# A nanobody against a response regulatory domain

A phenylalanine on a helix, with a methionine nearby and acidic side chains around it, marked the binding site on this target, a response regulatory domain-containing protein from the Parcubacteria group.

Target sequence: MAYQILLCEDEEFVARSYKRKLELEGFIVHHAHNGQEAIDMIFGSEKFDLVLMDLMMPLKTGFEVLTEVVDSDNESVKKVPIIVASNLGQIADIEEAKKLGAVDFVVKSNISLKELVLKIRQYLPQ

Starting nanobody (VHH): DVQLVESGGGLVQPGGSLRLSCAASESIAGIVYMAWYRQGPGEQRELVAVITRRRKTNYADSVKGRFTISRDNAKNMVYLLMSNLRPEDTAVYYCNRDALAPWGQGTQVTVSS

Here is the predicted structure of the unmutated complex.
């Protein structure tokens, strides 16, 4: 079965580009358009193998989404790896994301899709 | 929009203690997490401690065991209890709801021998 990726990205062109490229790599990609939709989908009935999450989103930031996950009693939700993918790359942003439970952080301008796919595969179950 | 005002800083000798306060203009009960940050002279702002709505905490490695963050939702207050202070803890300390929100003026902590 193909791995299920949740892409949390509010910019439609960026989301469409990432979704298309990940689908060509064999992933099933679901799209959350803002931080509240990300929370609703993460805690919903659909199970995901990995979350790729932007920090700057309407309604709730990626930091707030991370906090809702770490603050949850739902152990199956907390086991899902979350990679933060952001245009922001300051040390404080990286440290905050990791202290709130992100497994990794990538700066979108610094990473190719091939590199991102390799990084995603590192966190998927074998 | 919630306004946050930091206070409780001051001059203290090494090994001393201070309690910083963060007063909110509105209820913090619904705020998903609160955090303390600091910025030393010529340094980038760094995360010091976080506390979630359910009071789960996490700390920068440099302050673990010496600092304690707490929140009092009834008083709309967040605190940072700092003990065994060191000269390298000298900084302006800020409280915020995340690193992306606007910053207040902060409160100066100076640890000098």
């Amino acid at each position: 079965m193909a791995y299920q990726i949740l892409l949390c990205e509010d910019e439609e062109f960026v989301a469409r580009s990432y979704k298309r490229k990940l689908e060509l790599e064999g992933f099933i990609v679901h799209h959350a358009h803002n931080g509240q939709e990300a929370i609703d989908m993460i805690f919903g009935s659909e199970k995901f193998d990995l979350v790729l999450m932007d920090l700057m989103m309407p309604l709730k930031t990626g930091f707030e989404v991370l906090t809702e996950v770490v603050d949850s009693d739902n152990e199956s939700v907390k086991k899902v790896p979350i990679i933060v993918a952001s245009n922001l790359g300051q040390i404080a942003d990286i440290e905050e994301a990791k202290k709130l439970g992100a497994v990794d952080f990538v700066v979108k301008s610094n990473i190719s899709l091939k590199e991102l796919v390799l990084k995603i595969r590192q966190y998927l179950p074998q | 929009d919630v306004q946050l005002v930091e206070s409780g800083g001051g001059l203290v000798q090494p090994g001393g203690s201070l309690r910083l306060s963060c007063a909110a203009s509105e209820s913090i009960a619904g705020i998903v997490y609160m955090a303390w940050y600091r910025q030393g002279p010529g340094e980038q702002r760094e995360l010091v401690a976080v506390i979630t709505r359910r009071r789960k905490t996490n700390y920068a490695d440099s302050v673990k065991g010496r600092f304690t963050i707490s929140r009092d939702n009834a008083k709309n207050m967040v605190y940072l209890l700092m003990s065994n202070l060191r000269p390298e803890d000298t900084a302006v300390y800020y409280c915020n709801r995340d690193a992306l929100a606007p910053w207040g003026q902060g409160t100066q902590v100076t640890v000098s021998s």

All structures were computed, and each reported effect rests on a prediction of interface quality, not on a measurement. Numbering is sequential along each chain. Each mutant was compared with the parent sequence, meaning the best design up to that point.

## CDR3 and CDR1 against the helices

The first replacement was A99S in CDR3, where the alanine only grazed target D93 and E96. The change was predicted to help binding and was kept. The serine hydrogen-bonded to both acids and also made a backbone hydrogen bond to E96. A small hydroxyl probably suited these carboxylates better than a methyl group did.

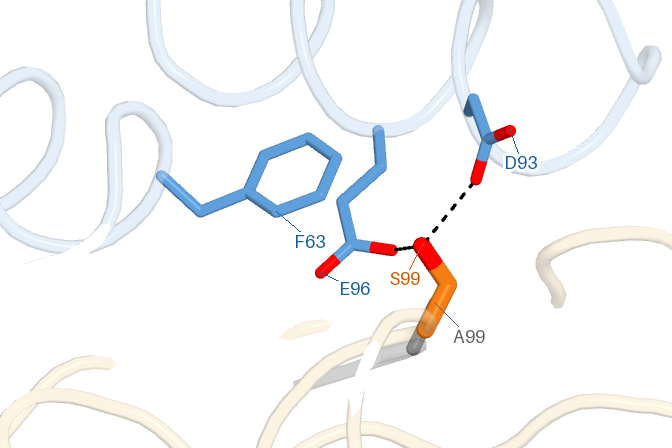
A99S beside target F63, D93 and E96, with the old side chain gray, the new one orange and target residues blue. In every panel, a dashed line is a polar contact in that particular model; the discussion ignores those that don't recur across predictions.

In CDR1, V32S replaced a valine that rested against target E64 and T67. This mutant was modelled as binding more tightly and became the parent sequence. The serine touched only T67, and a small polar group may have been easier to accommodate beside the acidic helix.

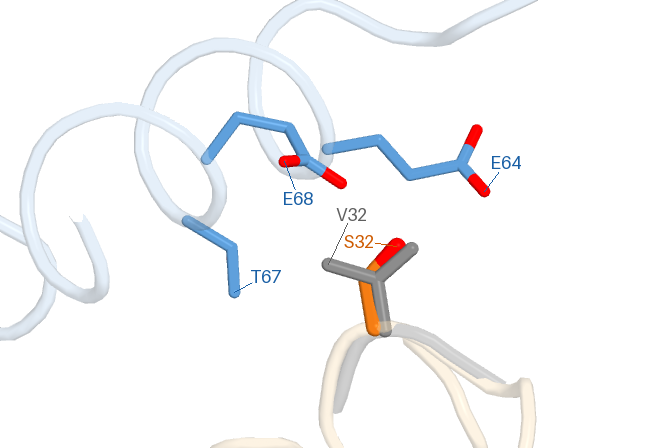
V32S with target E64, T67 and E68.

## The polar rim at CDR2 and CDR1

N58W altered a CDR2 asparagine that lay against target K99 and hydrogen-bonded to its backbone. The computed consequence for complex formation was a large loss. The mutant could not be placed reliably on the target, so its contacts were unknown. The bulky indole probably could not reproduce the amide's close approach to the backbone.

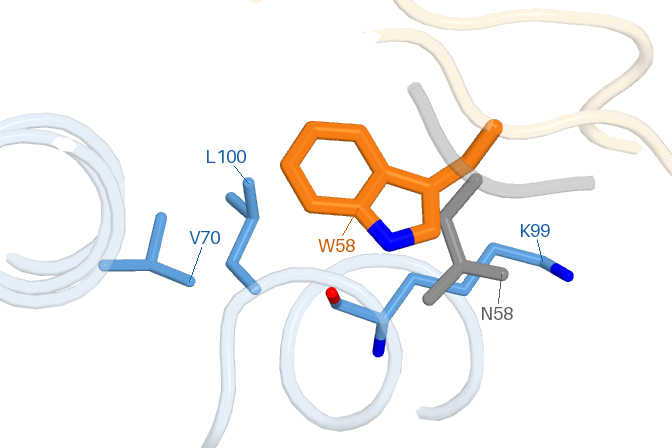
N58W with target V70, K99 and L100.

S32R put an arginine in place of the CDR1 serine touching target T67. This variant was predicted to be a far worse binder than the parent sequence, and no dependable arrangement of the complex emerged. Although a positive charge near target E64 and E68 might look attractive, the side chain may have been too long for the space.

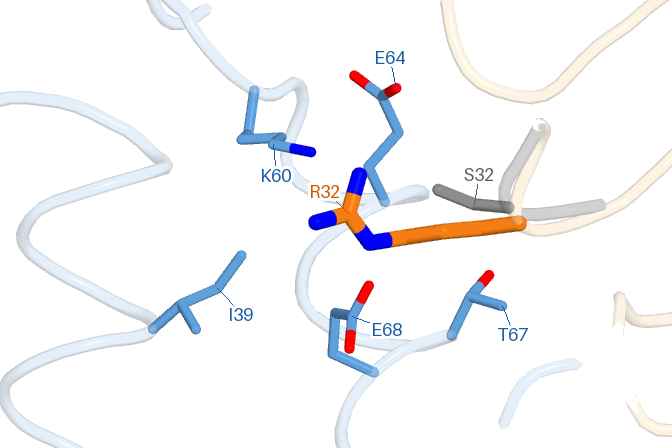
S32R laid onto the earlier design's pose, near target K60, E64, T67 and E68.

N58E exchanged the asparagine bonded to the backbone of target K99 for a glutamate. This appeared to leave predicted affinity much lower, with the binding geometry unresolved. A carboxylate cannot donate a hydrogen bond to a backbone carbonyl. Together with the tryptophan result, this suggested a need for a compact donor, and binder N58 stayed.

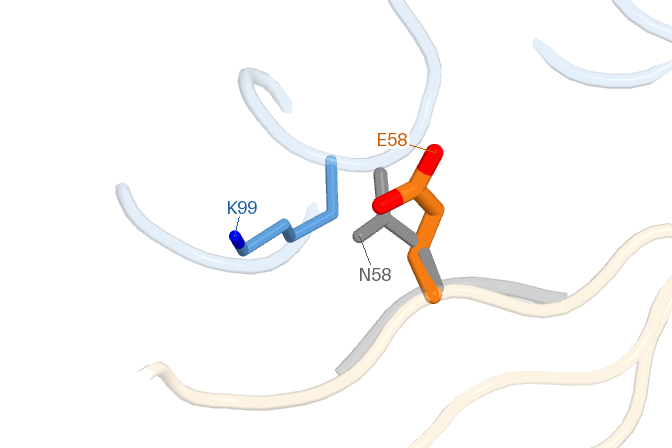
N58E beside target K99.

## Contacts with the target's aspartates

R54T shortened a CDR2 arginine that formed a salt bridge with target D73 and lay against D71, to which it was tied by hydrogen bonds involving the backbone. The prediction for binding was a large loss. The threonine still touched and hydrogen-bonded to D71, and binder Y37 gained contact with target A92. The salt bridge and backbone bonds were gone, however, which probably accounted for the cost.

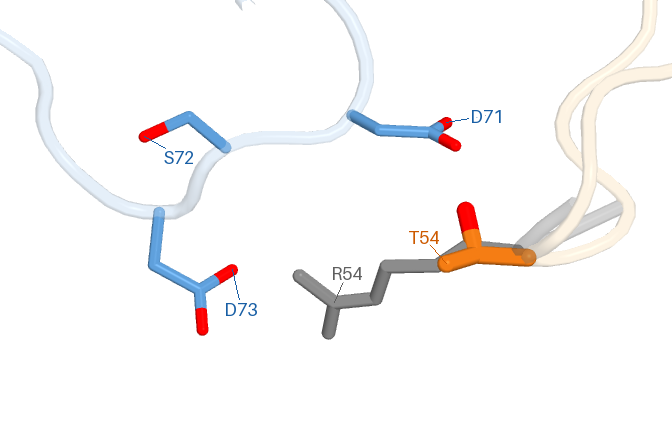
R54T with target D71, S72 and D73.

S99T added a methyl group to the CDR3 serine that hydrogen-bonded to target D93 and E96. The change hurt predicted binding, so serine was retained. The threonine kept the bond to D93 and leaned on target A92, but no longer bonded to E96. Its branch may have shifted the residue away from that glutamate.

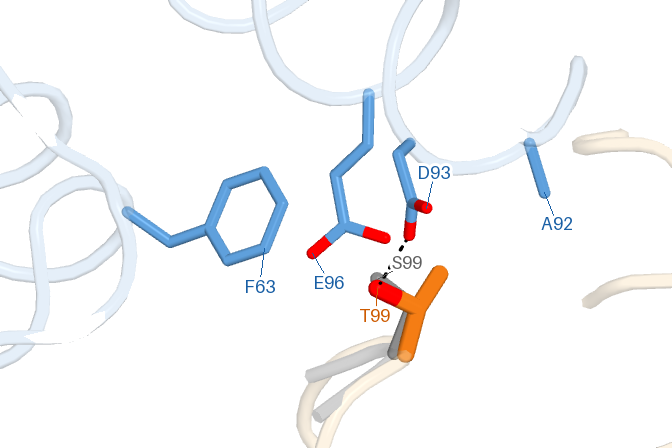
S99T with target F63, A92, D93 and E96.

## The hydrophobic patch around target F63

Y33F removed the hydroxyl from a CDR1 tyrosine that sat against target F63, T67, E96 and L100 and hydrogen-bonded to E96. The mutant was computed to bind much more tightly, and the replacement was carried forward. The ring kept the same neighbours, while binder Y37 gained contact with target A92. The hydroxyl's bond disappeared, as did the side-chain bond from binder S99 to target E96.

These contacts did not readily explain so large a gain. Possibly, burying the hydroxyl cost more than its hydrogen bond repaid, since a polar group must give up its bonds to water on entering an interface.

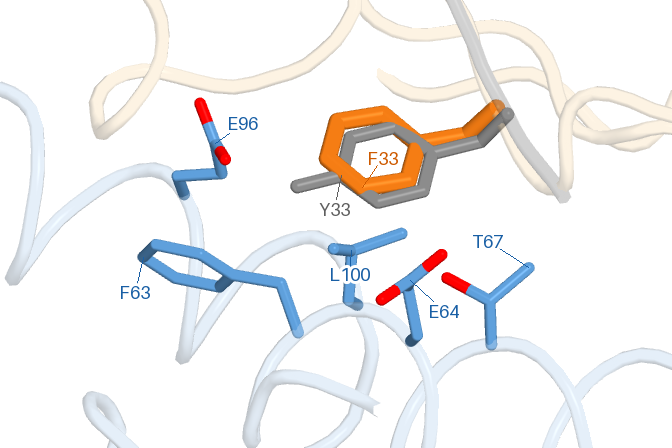
Y33F among target F63, E64, T67, E96 and L100.

In the binder's CDR3, L100F replaced a leucine nestled against target M56, T61 and F63. The expected result was a large loss in binding, and the leucine stayed. The phenylalanine kept M56 and F63, lost T61, and reached target L55, L88 and D93, while binder S99 regained its bond to target E96. Wider contact evidently need not mean a better fit, and the rigid ring may have matched this surface less well than leucine.

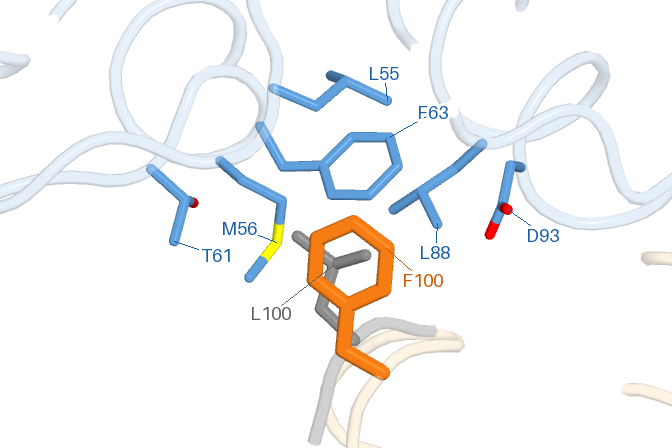
Binder L100F with target L55, M56, T61, F63, L88 and D93.

Nearby, D98S replaced a CDR3 aspartate that lay against target F63. This variant was predicted to be a better binder than the parent sequence and took its place. The serine only brushed target F63 and E96, and the side-chain bond from binder S99 to E96 returned. The benefit may have come from removing a negative charge beside a hydrophobic ring on an already acidic surface.

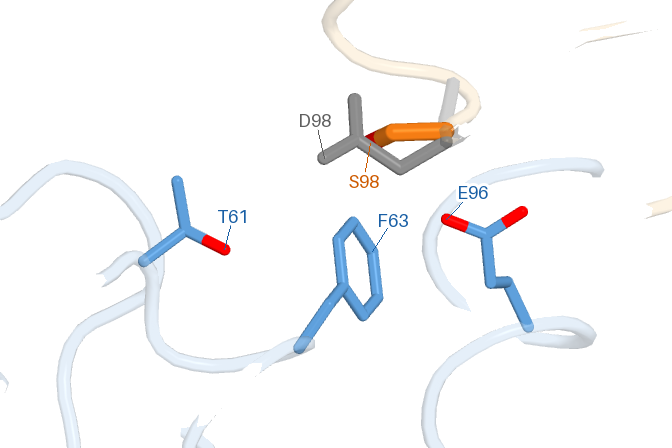
D98S with target T61, F63 and E96.

## The acidic helix and the neighbouring patch

R53T replaced the CDR2 arginine that formed a salt bridge with target E68. Predicted affinity came out lower, so the arginine was kept. The threonine made only glancing contact with target D71, and binder F33 lost its contact with target T67. A short, neutral side chain presumably could not stand in for the charge pair.

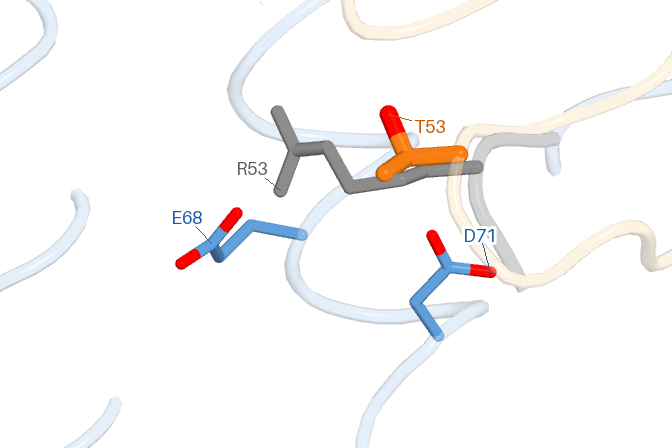
R53T with target E68 and D71.

F33K put a lysine where the CDR1 ring met target F63, T67, E96 and L100. The computed verdict on binding was a large loss, and the nanobody had no well-defined position on the target. Lysine might in principle pair with E96, but losing the ring and placing a charge among hydrophobic neighbours probably outweighed that attraction.

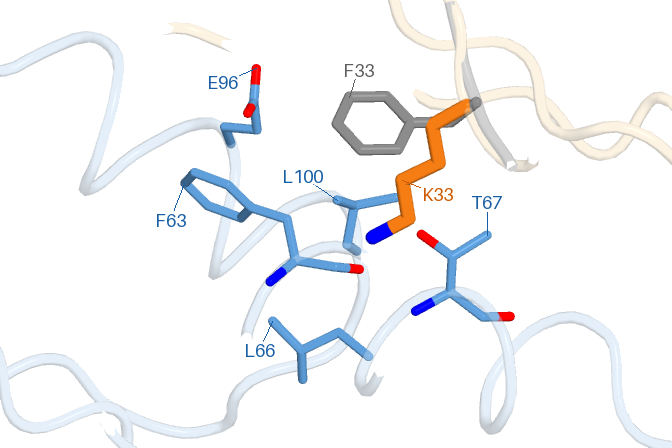
F33K laid onto the earlier design's pose, among target F63, L66, T67, E96 and L100.

L100W enlarged the binder leucine that touched target M56, T61 and F63. The change was predicted to hurt binding severely. The tryptophan kept those partners and added target L55, but binder F33 lost contact with target T67, and binder K56 with target D71. The large ring may have levered other parts of the nanobody away from the helix.

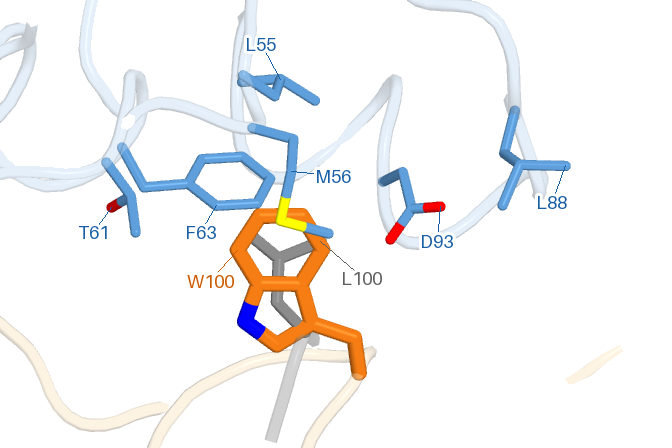
Binder L100W with target L55, M56, T61, F63, L88 and D93.

## Around target T67 and M56

S32N exchanged the CDR1 serine against target T67 for an asparagine. This mutant was modelled as binding far more loosely, without a trustworthy structure from which to read contacts. Serine had now outperformed valine, arginine and asparagine, which suggested that small size mattered here and that polarity alone was not enough.

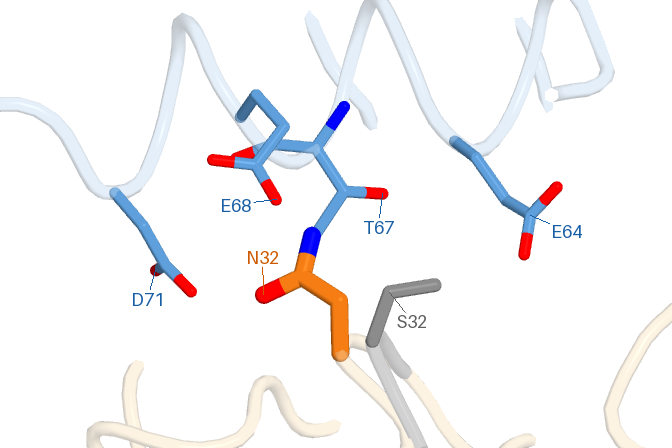
S32N laid onto the earlier design's pose, near target E64, T67, E68 and D71.

T52Y replaced a CDR2 threonine that fitted against target T67 and D71 and hydrogen-bonded to D71. For complex formation, the predicted consequence was a large loss. The placement of the mutant was uncertain. Tyrosine also carries a hydroxyl, but at the far end of a ring that probably could not fit so close to the helix.

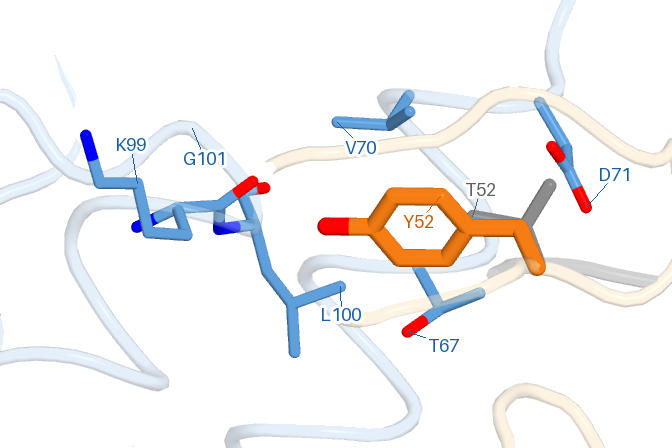
T52Y laid onto the earlier design's pose, near target T67, V70, D71, K99 and L100.

L100F was tried again, now in a parent sequence carrying D98S, where the binder leucine still met target M56, T61 and F63. The variant was predicted to be a far worse binder, and this time no reliable complex was obtained. Aromatic residues had thus fared poorly here with or without D98S, consistent with a surface better matched to leucine's size and shape.

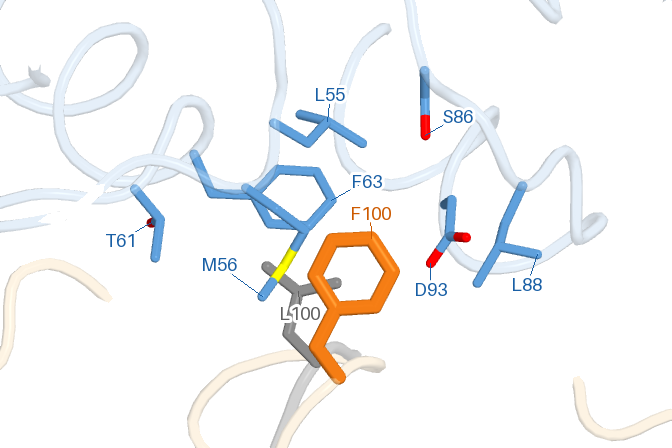
Binder L100F with target L55, M56, T61, F63, S86, L88 and D93.

## The interface as a whole

The best design carried V32S/Y33F/D98S/A99S and was predicted to bind far better than the starting nanobody, with a confidently modelled interface.

Final sequence: DVQLVESGGGLVQPGGSLRLSCAASESIAGISFMAWYRQGPGEQRELVAVITRRRKTNYADSVKGRFTISRDNAKNMVYLLMSNLRPEDTAVYYCNRSSLAPWGQGTQVTVSS

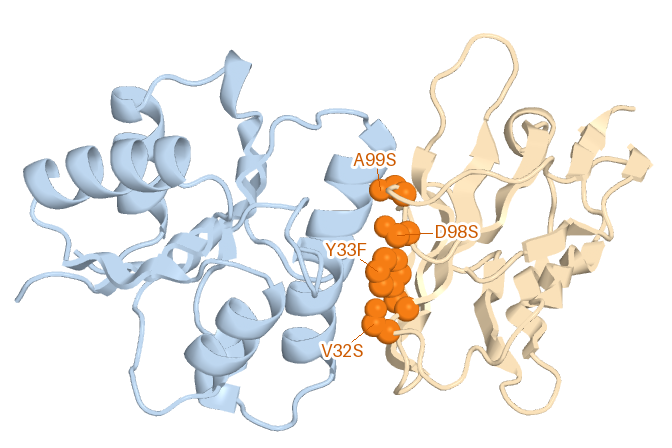
The whole final complex, with the target pale blue, the binder pale orange and the side chains that differ from the start as orange spheres.

The predictions favored a hydrophobic centre on target F63, formed by phenylalanine at binder position 33 and leucine at binder position 100. Around it they favored small, neutral side chains: serine at 32 against target T67, serine at 98 in place of an acid, and serine at 99 to hydrogen-bond with target D93 and E96. Framework residues such as binder Y37, L47 and D61 also made contacts but were not varied.

In CDR2, the predictions favored keeping R53 and R54 for their salt bridges to target E68 and D73, along with the compact T52 and N58 for hydrogen bonds to target D71 and the backbone of target K99. On the binder, they disfavored shortening those arginines to threonine, placing aromatic bulk at 52, 58 or 100, enlarging the serines at 32 or 99, and introducing lysine at 33 or glutamate at 58, even with an opposite charge close by on the target.